The target is an acylphosphatase from Planctomycetia.

Target sequence: MIRRDVIYRGRVQGVGFRWTTNHIAKNFDVNGTVENRTDGTVYLVVEGQLEEVDAFMLAIKGRMKNNIKDVSVTDSTSSGNFGDFRVNY

Starting minibinder sequence: MTAEEIELYRLLIRTIRALERRDRARARRIYRELRSLAERLAREGDPGSPTALRHREMARELLEYPREKFRDDPEIMAVVREIAA

None of these binders has been made or assayed, so every structure and every effect on binding is a computed prediction.

Q: The starting design is the first template, the best design so far against which a mutant is compared. Its Arg17, on helix 1, forms a salt bridge with target Asp54 and lies near the like-charged target Arg4. What does Arg17→Leu do?

A: Predicted binding is weaker, so the template stays. Leucine rests against target Glu51 but offers this acidic patch neither a charge nor a hydrogen bond, which probably explains the loss.

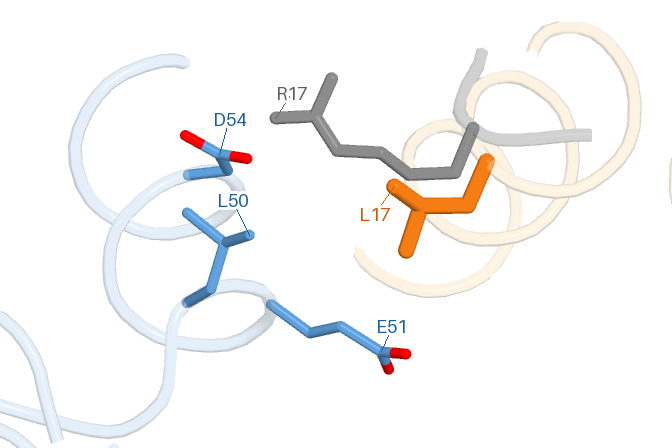
Arg17→Leu near target Leu50, Glu51 and Asp54, with the old side chain gray, the new one orange and target residues blue. Throughout, dashed lines are the polar contacts of just the one model drawn; only those that persist from model to model count as bonds in the text.

Q: On binder helix 1, Tyr9 touches target Leu58 and Ala59, Ile13 touches Glu51, Asp54, Ala55 and Leu58, and Arg14 grazes Glu51. What follows from Tyr9→Glu, Ile13→Pro, Arg14→Glu and Arg17→Phe together?

A: The modelled interaction gets far weaker, and the binder cannot be placed reliably. Proline may disrupt the helix and the glutamates may repel the target's acids, but no single change can be blamed.

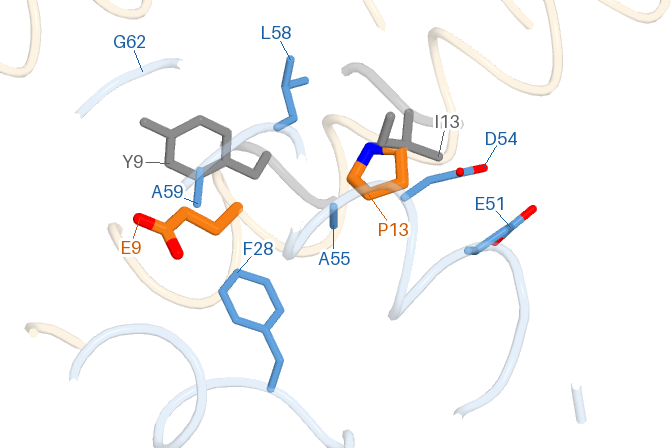
Ile13→Pro and Tyr9→Glu laid onto the template's pose, near target Ala55, Leu58 and Ala59.

Q: Binder Arg10 forms a salt bridge with target Glu52, while Arg14 only brushes Glu51. How does Arg10→Leu with Arg14→Ile fare?

A: The pair is computed to be highly unfavorable, and no dependable binding arrangement emerges. Removing positive charge opposite the target's glutamates is a plausible cause.

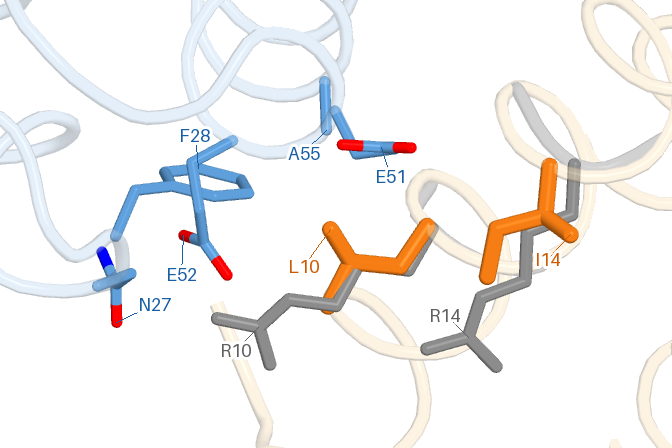
Arg10→Leu and Arg14→Ile near target Glu51 and Glu52.

Q: Binder Ile6, early in helix 1, lies against target Asn27 and Phe28. What is the effect of Ile6→Val?

A: Predicted binding is much stronger, and this mutant becomes the template. Valine touches the same residues, so the contacts do not explain the gain. Being one carbon smaller, it may fit a tight space more comfortably.

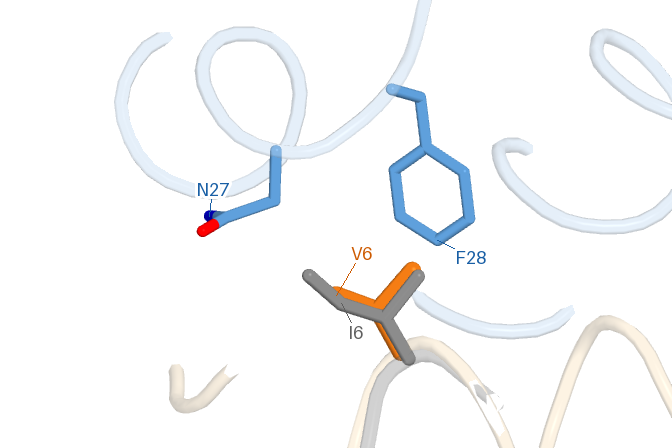
Ile6→Val beside target Asn27 and Phe28.

Q: Binder Tyr9 covers target Leu58 and Ala59, and Arg14 is at the fringe of Glu51. What about Tyr9→Trp with Arg14→Lys?

A: Together they are expected to reduce affinity greatly. Tryptophan keeps tyrosine's contacts and reaches target Gly62, while lysine stays peripheral. The larger ring may fit poorly, though this mutant cannot separate the changes.

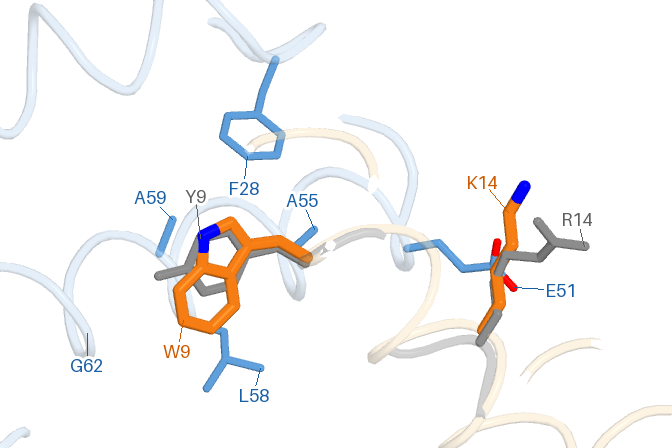
Tyr9→Trp and Arg14→Lys near target Glu51, Leu58, Ala59 and Gly62.

Q: Binder Val6 meets target Asn27 and Phe28, Tyr9 and Ile13 share target Leu58, and Glu20 has no steady partner. What happens with Val6→Lys, Tyr9→Phe, Ile13→Lys and Glu20→Tyr?

A: The modelled interaction gets weaker, and the binder shifts. Its Lys6 hydrogen-bonds to target Asn27, Phe9 touches Phe28, Ala55 and Ala59, and Tyr20 reaches Leu50. Binder Lys13 pairs with target Glu52, which Arg10 gives up. Binder positions 9, 12 and 13 all leave target Leu58, and the new contacts apparently fail to compensate.

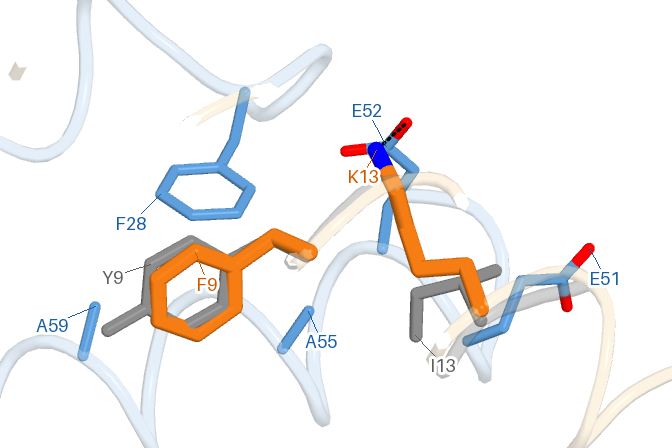
Ile13→Lys and Tyr9→Phe near target Phe28, Glu52 and Ala55, with the old binder laid onto the new pose.

Q: Binder Tyr9 sits on target Leu58 and Ala59, and Arg17 pairs with Asp54. What do Tyr9→Arg and Arg17→Glu bring?

A: They are predicted to be very harmful, leaving the binder's position uncertain. One puts charge on a nonpolar patch and the other sets acid against acid, so either could be responsible.

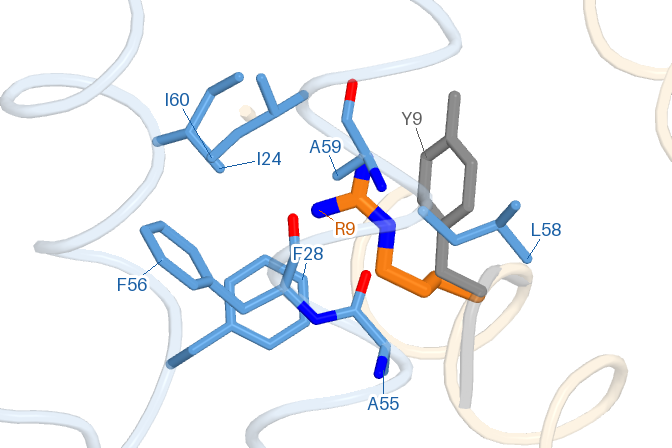
Tyr9→Arg laid onto the template's pose, near target Phe28, Leu58 and Ala59.

Q: Binder Ser36, on helix 2, makes no lasting contact with the target. Does Ser36→Arg matter?

A: It is predicted to be harmless but no real help, and is not kept. Arginine finds no partner either, presumably because the site lies away from the interface.

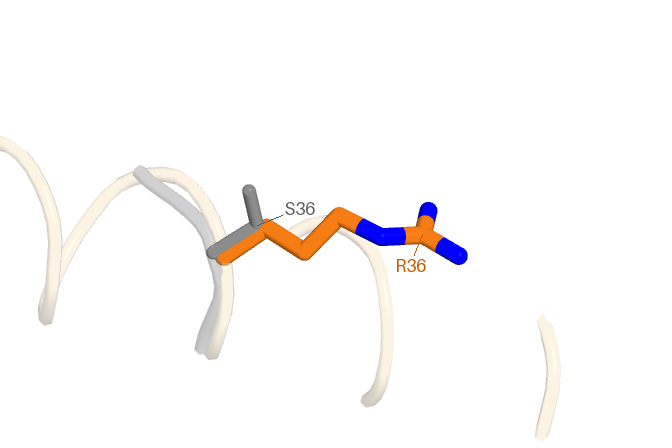
Ser36→Arg, with no target residue close enough to draw.

Q: Binder Ile13 nestles among target Glu51, Asp54, Ala55 and Leu58. What does Ile13→Lys do alone?

A: Predicted binding is far weaker. Lysine forms a salt bridge with target Glu52 but leaves Asp54 and Leu58, and the binder shifts. Its Arg10 loses Glu52, Val6 loses Phe28, and Met1 loses a backbone hydrogen bond to His23. The new salt bridge seems merely to replace an existing one at the cost of nonpolar packing.

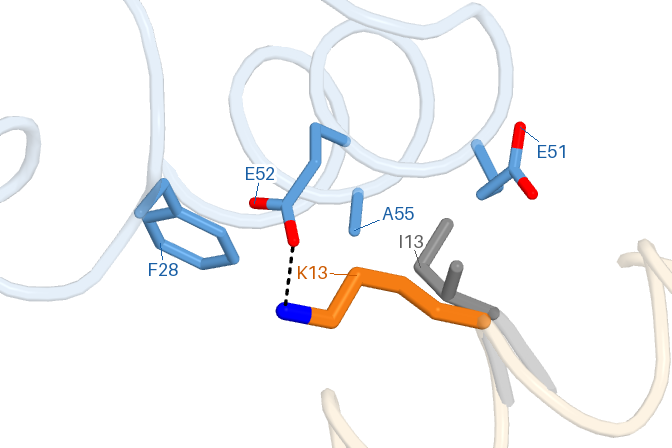
Ile13→Lys near target Glu51, Glu52 and Ala55, with the old binder laid onto the new pose.

Q: Binder Val6 rests on target Asn27 and Phe28. How does Val6→Met compare?

A: The change is computed to be strongly unfavorable. Methionine keeps both contacts and adds target Ile24, while binder Met1 comes off Asn27. With valine also ahead of isoleucine, this site appears to prefer a compact side chain.

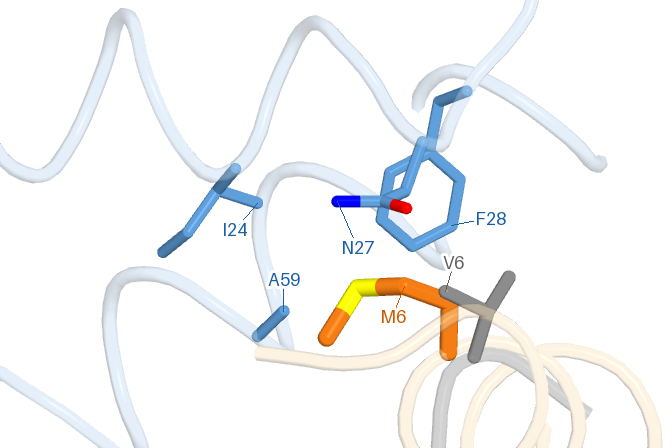
Val6→Met near target Ile24, Asn27 and Phe28.

Q: Binder Met1, in the terminal loop, touches target Ile24 and Asn27 and makes a backbone hydrogen bond to His23. What comes of Met1→Ile?

A: Predicted binding is about the same, and the template stays. Isoleucine loses target Ile24 but keeps Asn27 and the hydrogen bond, suggesting that the exact side chain matters little.

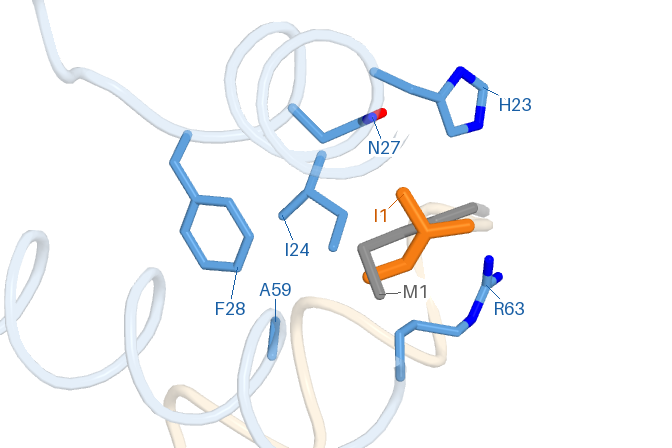
Met1→Ile near target His23, Ile24 and Asn27.

Q: Binder Tyr9 contacts target Leu58 and Ala59, whereas the binder's own Ala59, on helix 3, has no steady target contact. What results from Tyr9→Phe with Ala59→Leu?

A: The modelled interaction gets much weaker. Phenylalanine keeps the same partners and leucine gains none, so the contacts give no explanation. The missing hydroxyl or crowding within the binder could be involved.

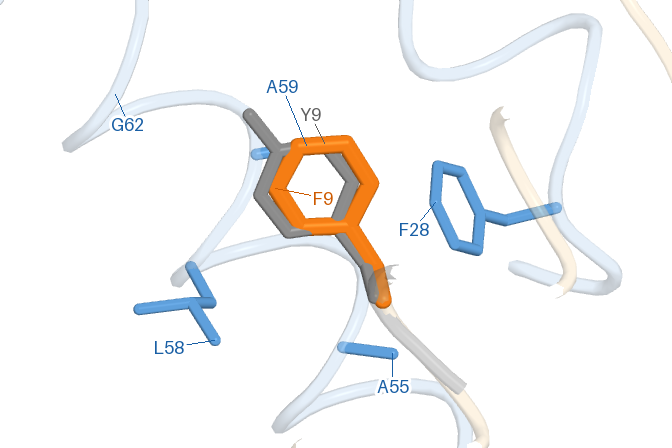
Tyr9→Phe near target Leu58 and Ala59.

Q: Binder Val6 lies on target Asn27 and Phe28, Ile13 reaches Leu58, Arg14 skims Glu51, and Glu61 on helix 3 pairs with Lys65. What is the result of Val6→Phe, Ile13→Val, Arg14→Gln and Glu61→His?

A: The set is expected to reduce affinity sharply. Binder Val13 falls short of target Leu58, and His61 retains only a glancing contact with Lys65. Binder Phe6 keeps its partners but adds bulk, and Gln14 remains marginal. Several of these effects may add up.

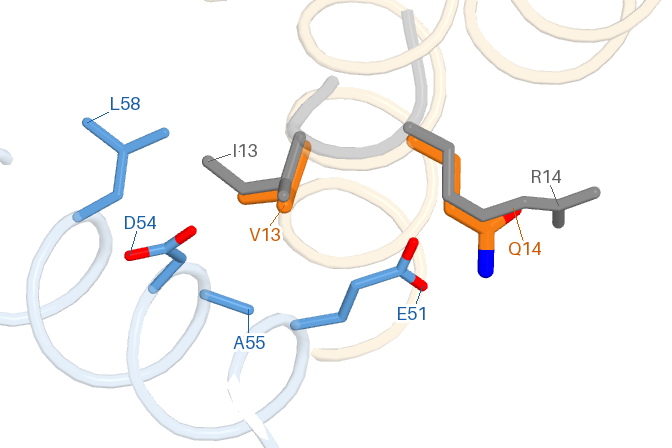
Ile13→Val and Arg14→Gln near target Glu51, Asp54, Ala55 and Leu58.

Q: With binder Tyr9 lying across target Leu58 and Ala59, what does Tyr9→Trp do by itself?

A: It is predicted to be very harmful, even though tryptophan again adds target Gly62. This change alone could account for the earlier result alongside Arg14→Lys. The double ring is probably too bulky to sit well here.

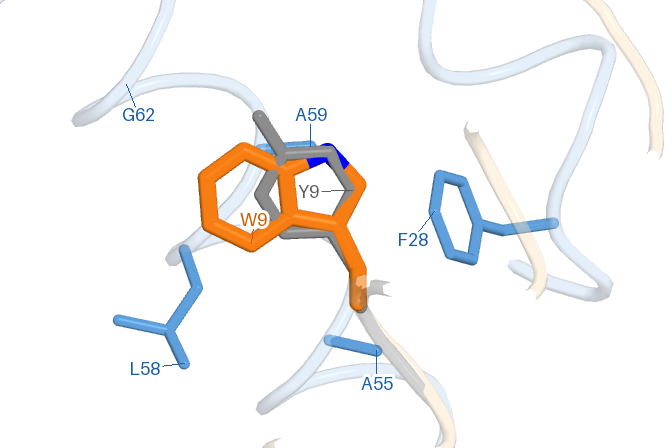
Tyr9→Trp near target Leu58, Ala59 and Gly62.

Q: Binder Arg17 makes a salt bridge to target Asp54. What happens with Arg17→Lys?

A: The modelled interaction is essentially unchanged, and the change is not adopted. Lysine preserves the salt bridge and leans on target Glu51. Unlike leucine, it still offers the acids a polar partner, which likely explains the tolerance.

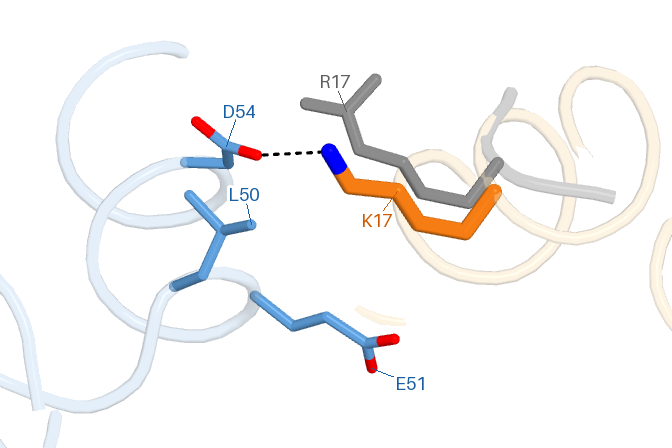
Arg17→Lys near target Glu51 and Asp54.

Q: Binder Ile13 sits by target Ala55 and Leu58, and Glu61 pairs with target Lys65. Binder Pro50 (helix 3) and Asp73 (a loop) have no steady target contact. How do Ile13→Lys, Pro50→Phe, Glu61→Gln and Asp73→Asn fare?

A: Predicted binding is weaker. The binder shifts again, with its Lys13 taking target Glu52 from Arg10. Binder Gln61 loses the salt bridge and touches target Leu58, while Phe50 and Asn73 stay clear. The loss is smaller than with Ile13→Lys alone, so the other changes may partly offset it.

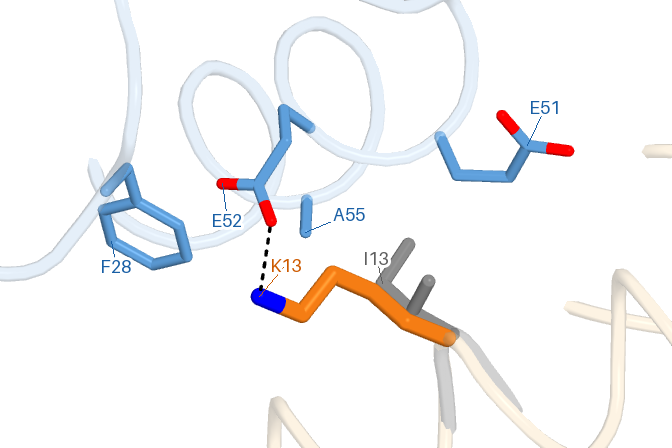
Ile13→Lys near target Glu51, Glu52 and Ala55, with the old binder laid onto the new pose.

Q: Binder Glu61 pairs with target Lys65, while Glu7 (helix 1), Asp73 and Val79 (helix 4) lack steady target contacts. What about Glu7→Arg, Glu61→Asp, Asp73→Asn and Val79→Ala?

A: They are expected to enhance affinity, and all pass into the new template. Binder Asp61 keeps the salt bridge, the other three still make no steady contact, and Met1 gains target Ala59. A less negative binder may suit the target's acidic patch, but no one change can take the credit.

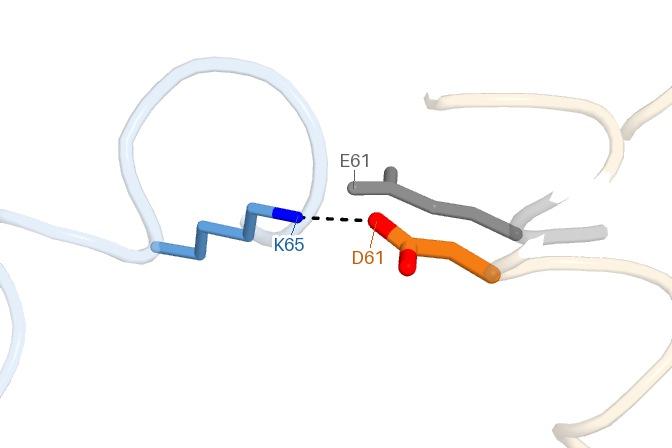
Glu61→Asp beside target Lys65.

Q: Binder Tyr9, Ile13 and Tyr65 (helix 3) all touch target Leu58, and Ala79 has no steady partner. What follows from Tyr9→Phe, Ile13→Arg, Tyr65→Phe and Ala79→Val?

A: The combination is computed to be unfavorable and is not kept. Binder Arg13 leaves target Leu58, pairs with Glu52 and hydrogen-bonds to the backbone of Asn27. Both phenylalanines broaden their contacts, but the binder shifts and its Val6 loses target Phe28. As with lysine, a long, charged residue at position 13 may be pulling the helix out of place.

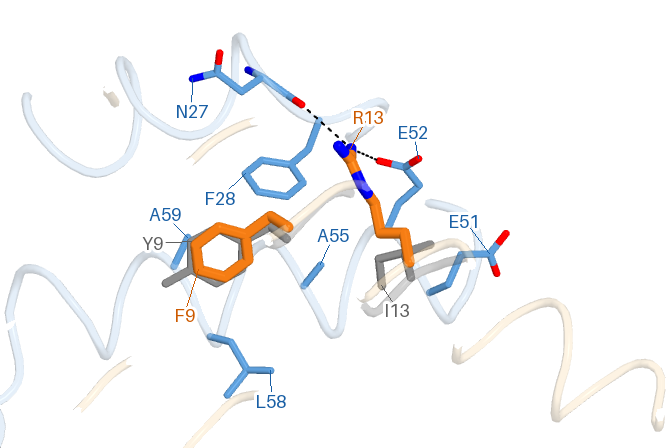
Ile13→Arg and Tyr9→Phe near target Asn27, Phe28, Glu52 and Leu58, with the old binder laid onto the new pose.

Q: On binder helix 1, Leu12 touches target Leu58, and Arg17 lies against Leu50 and Glu51 while pairing with Asp54. What do Leu12→Ala and Arg17→Asn do?

A: The modelled interaction gets stronger, making this mutant the template. Binder Asn17 trades the salt bridge for a hydrogen bond to target Glu51. Binder Ala12 only grazes target Leu58, which binder Leu62 now reaches. Position 17 seems to need a polar contact more than a charge, though neither change is tried alone.

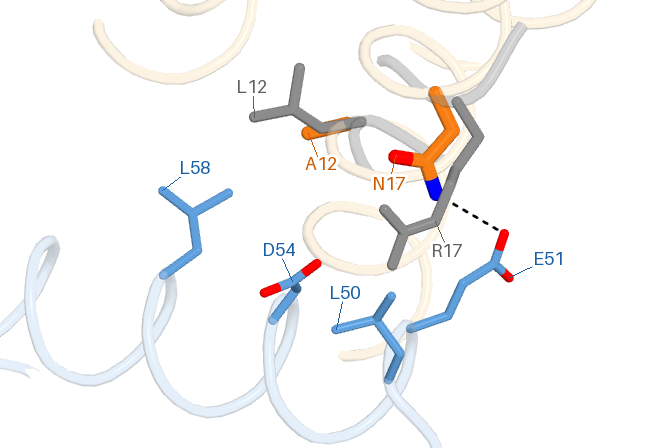
Arg17→Asn and Leu12→Ala near target Glu51, Asp54 and Leu58.

The best design overall carries Ile6→Val, Glu7→Arg, Leu12→Ala, Arg17→Asn, Glu61→Asp, Asp73→Asn and Val79→Ala. Its predicted binding is far stronger than the starting design's, and its interface is modelled with confidence.

Final sequence: MTAEEVRLYRLAIRTINALERRDRARARRIYRELRSLAERLAREGDPGSPTALRHREMARDLLEYPREKFRDNPEIMAAVREIAA

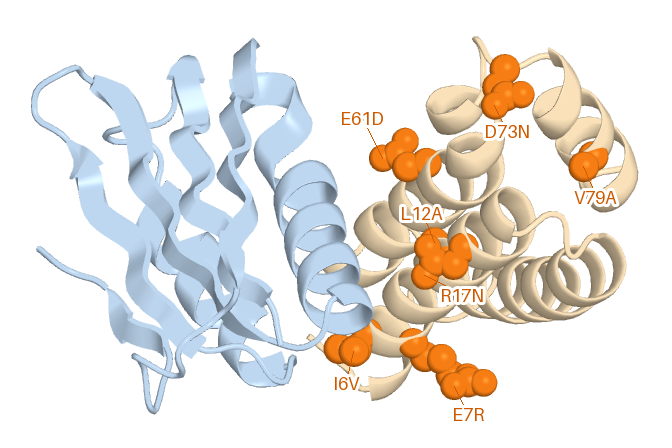
The final complex, with the target pale blue, the binder pale orange and side chains that differ from the start as orange spheres.

The predictions favor a closely fitted nonpolar center on binder helix 1: compact valine at position 6 against target Asn27 and Phe28, tyrosine at 9 over Leu58 and Ala59, and isoleucine at 13 against Ala55 and Leu58. Binder Leu62 and Tyr65 also cover target Leu58 from helix 3.

Around this center, the favored designs have complementary polar groups. Binder Arg10 pairs with target Glu52, and position 17 offers a hydrogen bond or positive charge to Glu51 or Asp54. Binder Glu57 and Asp61 pair with target Lys65, and binder Glu68 with target Lys61.

The predictions argue against extra bulk at binder positions 6 and 9, a long positive side chain at 13, and a nonpolar one at 17. On the weaker evidence of combined changes, they also discourage proline within helix 1 and removing or reversing both positive charges at 10 and 14, or 14 and 17, opposite the target's acidic patch.